Fitting a minibinder to an acyl carrier protein

A serine sat at the start of a helix, at one edge of this site on an acyl carrier protein from Lachnospiraceae. Beside it lay a greasy patch rich in leucine, bordered by acidic side chains. The binder was an 86-residue helical miniprotein.

The target sequence: MILDDIKEIINETFKINKEIIEMGTPLYNGGLNLNSIQLLELTVSIEEYYEKEFNPDDLTEENFSNVEKLCQLIEEKLL

The starting binder: SKKTVKELYEEFLEVLREFVSEEGEEVYVAEALKLLLRLKKRGRKVDVKTFFRKLLMFLNIAPPDEEDEVDEEELEEILEEVEEQQ

The predicted pose of the binder on its target:
Amino acid sequence: MILDDIKEIINETFKINKEIIEMGTPLYNGGLNLNSIQLLELTVSIEEYYEKEFNPDDLTEENFSNVEKLCQLIEEKLL
Amino acid sequence: SKKTVKELYEEFLEVLREFVSEEGEEVYVAEALKLLLRLKKRGRKVDVKTFFRKLLMFLNIAPPDEEDEVDEEELEEILEEVEEQQ
Repeated sequence: MILDDIKEIINETFKINKEIIEMGTPLYNGGLNLNSIQLLELTVSIEEYYEKEFNPDDLTEENFSNVEKLCQLIEEKLL
Repeated sequence: SKKTVKELYEEFLEVLREFVSEEGEEVYVAEALKLLLRLKKRGRKVDVKTFFRKLLMFLNIAPPDEEDEVDEEELEEILEEVEEQQ
């Protein structure tokens, strides 16, 4: 499941407890509260896991707003 | 005409100055270059232009917080190491 993969990736990358990661969890401006460099690091970790790169144009405010949106982006662009 | 890492870094700096104070830009760039270096050391083939473009996308989403200082010698060392691993 993409959600389970993302929880593992976030835990490995940032040492954030998987228990606080849910579909509605914001990635920035609250929730995980990631900054721009951390968002890029997350993006790269996801790309390494799925062995495929995002187009920079897909790295938008909406697509990275919360865990659910990120999972949808992954399903649409990386799978 | 391919641009060097330093040239791409300079172009990124010009944009970054719209988001951070002059003092904050060096810290931010150092952290970004550390990430790039970490990726290259892991053997990841990274197109540096694409790396900075992705970073610019996120800069608009989650602008950096204010500042710890970075040693200018450390920044130059990081830049040299990134260039060597091109």

Every structure and outcome here was computed, and none was checked by experiment. Labels such as L40 always mean target residues, while binder residues go by position. A script chose the mutations, and each variant was built on the best design so far and compared with it.

The first variant changed E to F at position 31, in the binder's second helix, and F to W at position 58, in its third. The glutamate had rested on I37, and the phenylalanine among S36, L39, L40, T43, L59 and F64. Introducing the pair decreased predicted affinity. Position 31 still touched I37, and the tryptophan kept the same neighbors, now hydrogen bonding to T43. It may have been too bulky, though either mutation could have been responsible.

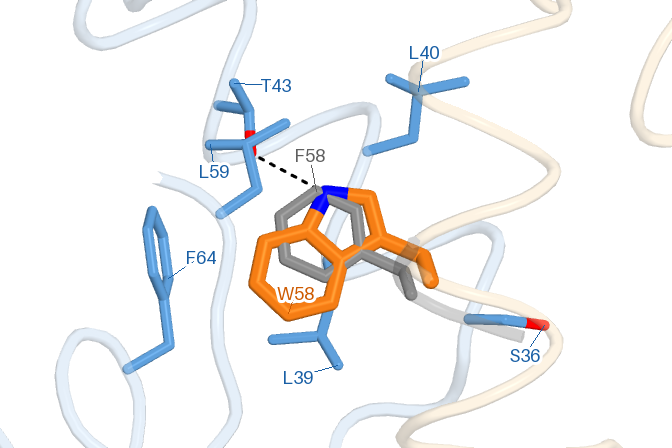
F to W at position 58 among S36, L39, L40, T43, L59 and F64, with the old side chain gray, the new one orange and target residues blue. Here and below, any dashes link polar atoms that lie close in one sampled model; the description keeps to bonds found in a majority of the models.

Next came M to K at position 57, which had touched L59, and F to L at position 58 in the greasy patch. This variant was predicted to bind about as tightly. The lysine added P56 and a salt bridge to D57, while the leucine fell short of T43. A gain may have offset a loss.

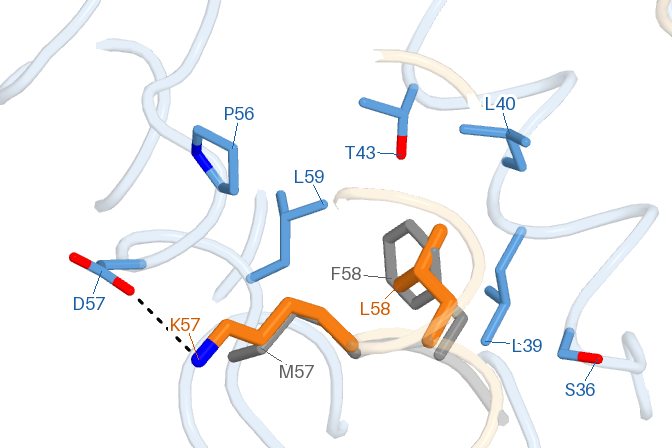
F to L at position 58 and M to K at position 57, with S36, L39, L40, T43, P56, D57 and L59.

Another variant combined E to I at position 31, L to Y at position 39 and K to F at position 45. The old residues had touched I37, V44 and, faintly, E53, respectively. Together the mutations reduced modelled binding. The isoleucine kept I37, but the tyrosine left V44 and only grazed E41, and the phenylalanine found no stable partner. Losing V44 plausibly hurt, despite new contacts from binder aspartates to N35 and I37.

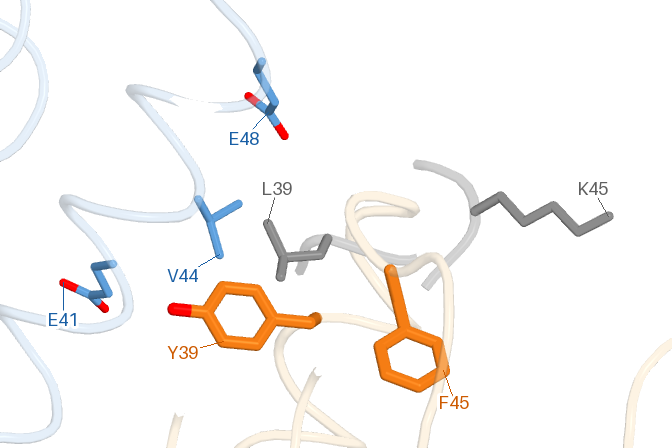
L to Y at position 39 and K to F at position 45, with E41, V44 and E48.

Y to R at position 28 replaced a ring that brushed S36 and I37, and R to M at position 53 replaced an arginine that lay on P56 and paired with D57. Predicted affinity was essentially unchanged. The new arginine leaned on I37 and the methionine kept P56. The D57 salt bridge went, as did a backbone hydrogen bond from position 62 to S36, suggesting neither was essential.

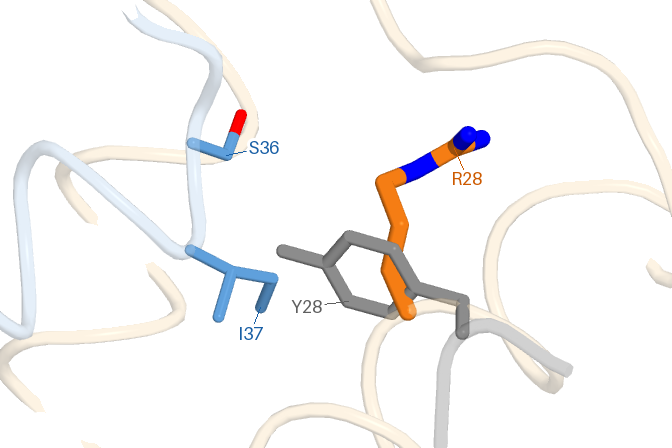
Y to R at position 28, with S36 and I37.

A to I at position 32 enlarged a second-helix residue that had hardly reached I37. The variant was expected to bind about as well. The isoleucine settled against I37, but extra hydrophobic contact there apparently added little.

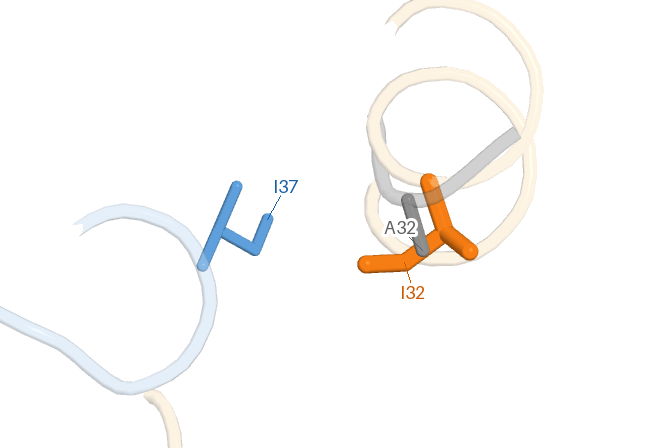
A to I at position 32, with I37.

K to Q at position 54 removed a third-helix lysine that formed salt bridges with E47 and E53 and lay against P56 and L59. This did not noticeably alter computed binding. The glutamine touched L40 and L59 and made no salt bridge, so the charge seemed dispensable.

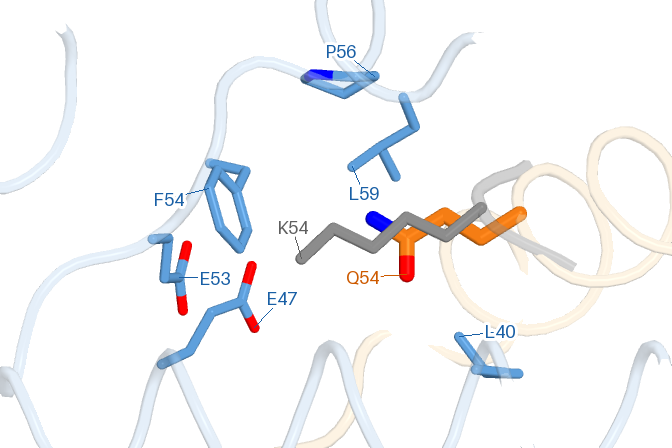
K to Q at position 54, with L40, E47, E53, F54, P56 and L59.

A to K at position 62 changed a loop residue that touched Y28 and N35 and made the backbone hydrogen bond to S36. Introducing it left predicted affinity about the same. The lysine kept only N35, again suggesting that the hydrogen bond mattered little.

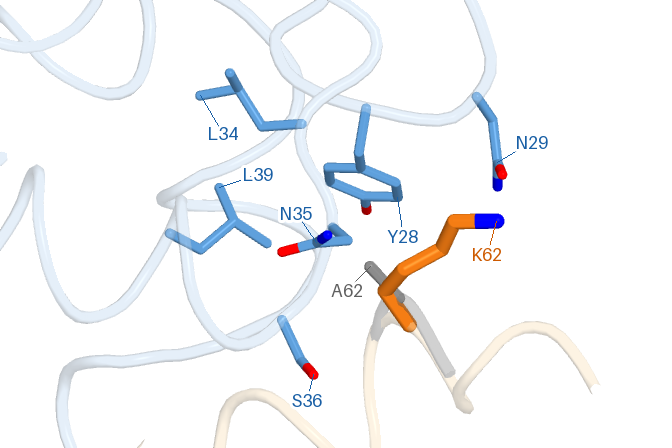
A to K at position 62, with Y28, L34, N35, S36 and L39.

The next variant carried E to W at position 31, R to K at position 44 and K to I at position 54. Position 31 had touched I37, and position 54 had paired with E47 and E53. The loop arginine had bridged to E47, E48 and E53 and hydrogen bonded to the backbone of V44. The variant was predicted to bind less tightly. The tryptophan stayed on I37, the new lysine merely touched E53, and the isoleucine met L40, P56 and L59. Both positions' salt bridges vanished, and position 58 slipped off T43 and L59. Either loss could have contributed.

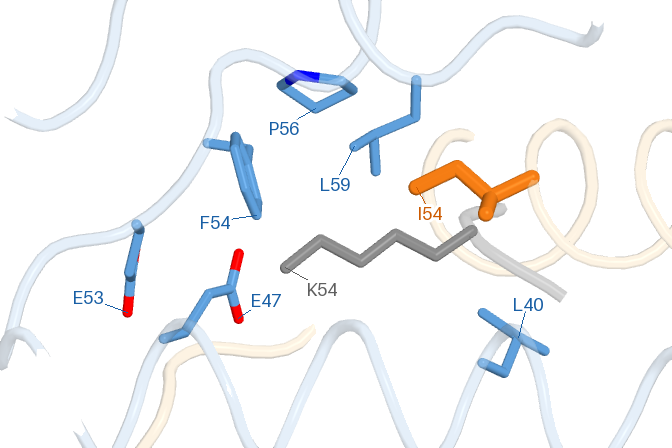
K to I at position 54, with L40, E47, E53, F54, P56 and L59.

M to I at position 57 was then tried alone, where the methionine had touched just L59. It boosted predicted binding and was carried forward. The isoleucine covered both P56 and L59, although position 54 lost P56 and its E53 salt bridge. A stiffer, branched side chain probably fitted this nonpolar spot better than flexible methionine.

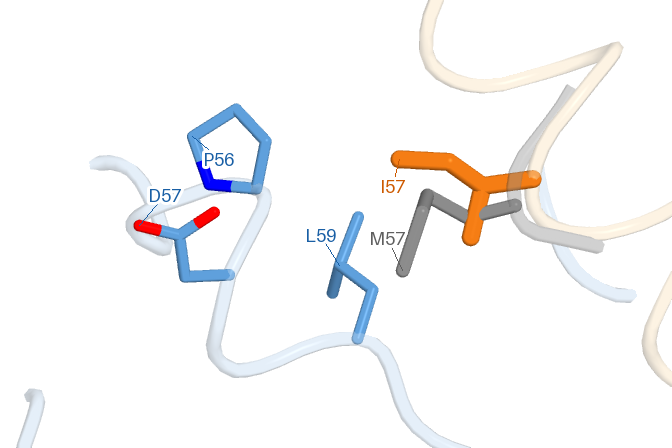
M to I at position 57, with P56, D57 and L59.

L to I at position 55, whose leucine now touched I37 and L40, came with a reversal, I to M at position 57. Introducing them decreased modelled affinity. Position 55 lost I37 and position 57 lost P56. Undoing the earlier gain was a likely cause, leaving the cost at position 55 uncertain.

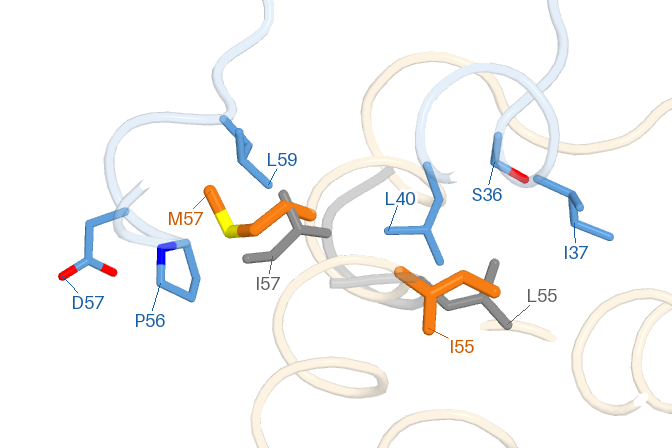
I to M at position 57 and L to I at position 55, with S36, I37, L40, P56, D57 and L59.

A to I at position 32 returned with F to M at position 58 and L to Y at position 59. The alanine now touched I37, the phenylalanine filled the greasy patch, and the leucine skimmed S36. This variant was expected to bind less tightly. Positions 32 and 59 kept their contacts, while the methionine missed T43. Losing the ring was a plausible but unisolated cause.

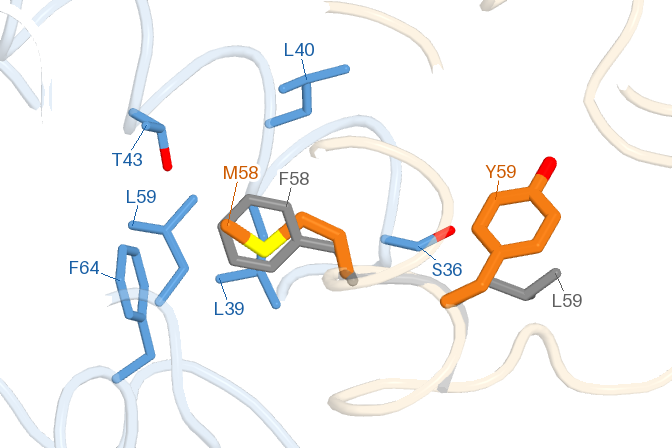
F to M at position 58 and L to Y at position 59, with S36, L39, L40, T43, L59 and F64.

The same phenylalanine and leucine were changed again, F to L at position 58 and L to S at position 59. The pair sharply reduced predicted binding. The new leucine lost S36 and T43, and the serine still only skimmed S36. Leucine at position 58 had been tolerated in another combination, so the serine may have added harm by weakening the binder's own helix or core.

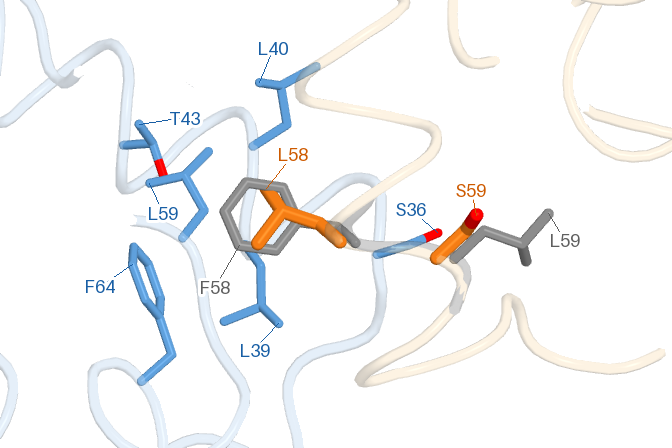
F to L at position 58 and L to S at position 59, with S36, L39, L40, T43, L59 and F64.

P to L at position 64 altered a loop residue with no lasting target contact. Introducing it lowered computed affinity. The leucine and position 62 both gained contact with N35, which did not explain the drop. Proline's rigidity may have helped shape the loop.

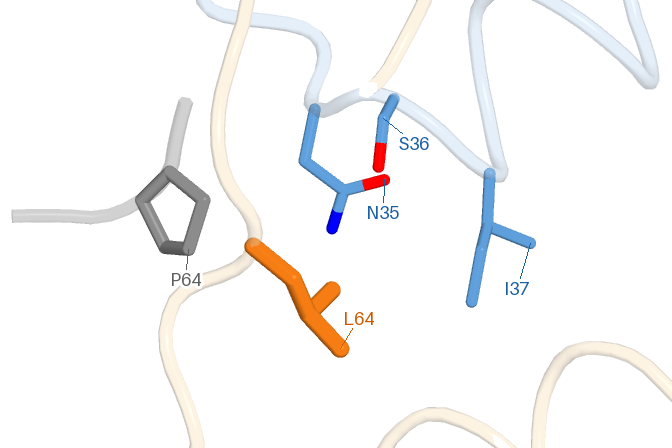
P to L at position 64, with N35, S36 and I37.

R to Y at position 38 replaced the salt-bridge partner of E41, and I to F at position 61 replaced a residue lying on Y28, T60 and E61. The variant was predicted to bind more weakly. The phenylalanine additionally reached F64, but the tyrosine lost hold of the target. The missing salt bridge was a natural suspect, though crowding by the new phenylalanine remained possible.

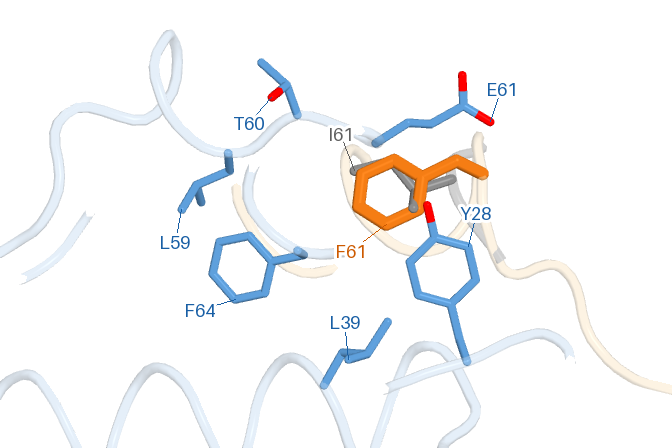
I to F at position 61, with Y28, L39, L59, T60, E61 and F64.

V to A at position 29, T to R at position 50 and Q to L at position 85 all changed residues without a consistent target contact. Together they boosted modelled binding, and all were kept. Only the arginine, on the third helix, reached the target, forming a salt bridge with E53. That was the most visible explanation, but the others could have acted through the fold.

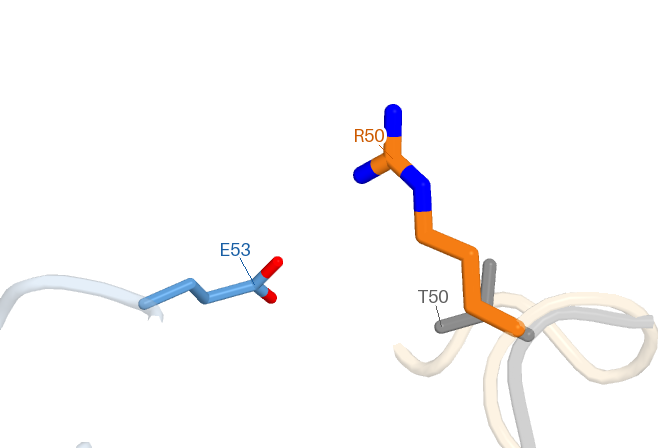
T to R at position 50, with E53.

K to L at position 54 came with I to L at position 57. The lysine now touched L40 and L59 and paired with E47, while the isoleucine covered P56 and L59. Predicted affinity stayed about level. Both leucines touched P56 and L59, and position 54 kept L40. The arginine at position 50 picked up E47 and the backbone of F54, perhaps compensating for the lost charge.

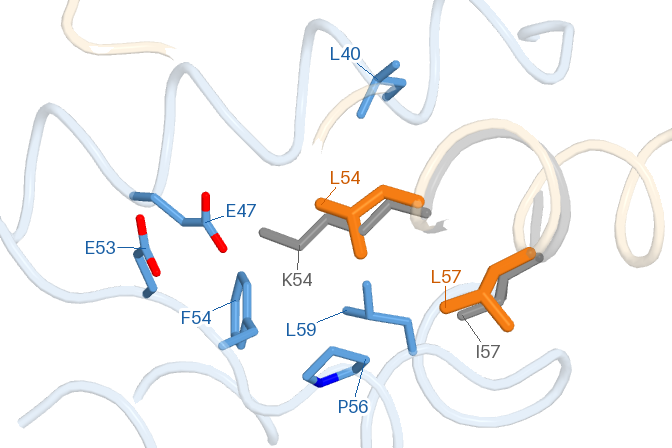
K to L at position 54 and I to L at position 57, with L40, E47, E53, F54, P56 and L59.

R to V at position 44, by now only resting on E48, was paired with K to I at position 54, replacing the same lysine. This variant was predicted to bind more tightly and was kept. The valine stayed on E48, the isoleucine lay on L40 and L59, and position 50 again gained E47 and the F54 backbone. Isoleucine here had earlier been part of a losing variant, so it may have needed position 50 to cover the acids. Neither mutation was isolated.

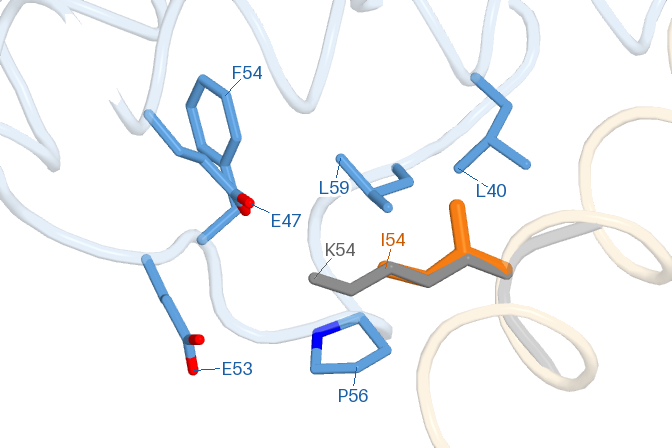
K to I at position 54, with L40, E47, E53, F54, P56 and L59.

That variant was the best overall, with a confidently modelled interface and far better predicted binding than the start. It carried alanine at position 29, valine at 44, arginine at 50, isoleucine at 54 and 57, and leucine at 85.

The final binder: SKKTVKELYEEFLEVLREFVSEEGEEVYAAEALKLLLRLKKRGVKVDVKRFFRILLIFLNIAPPDEEDEVDEEELEEILEEVEELQ

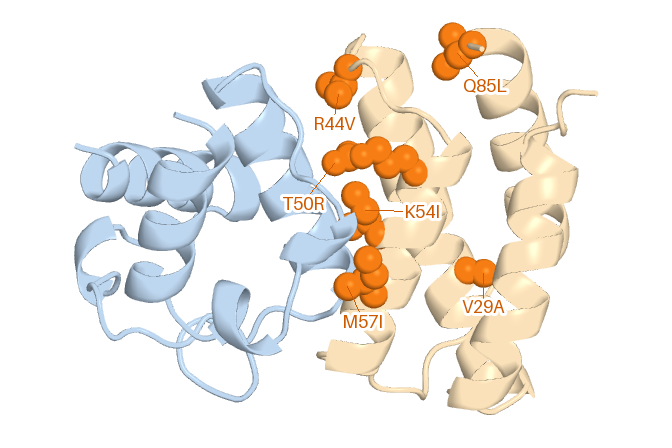
The final complex, with the target pale blue, the binder pale orange and side chains that differ from the start as orange spheres.

The predictions favored a hydrophobic third helix lying across L39, L40, L59 and F64, with phenylalanine at position 58 in the middle. Isoleucine at position 57, on P56 and L59, was the only gain traced to a single mutation. Nonpolar residues at positions 51, 54, 55 and 61 completed that face, and leucines at 35 and 39 covered I37, L40 and V44. At the acidic rim, the best design used arginines, at position 50 for E47 and E53, 38 for E41 and, less critically, 53 for D57.

The predictions also argued against replacing the proline at position 64 with leucine. More tentatively, since these mutations came in combinations, they disfavored large hydrophobic residues at position 31, tyrosine at 38 or 39, tryptophan or methionine at 58, and replacing the leucine at 59.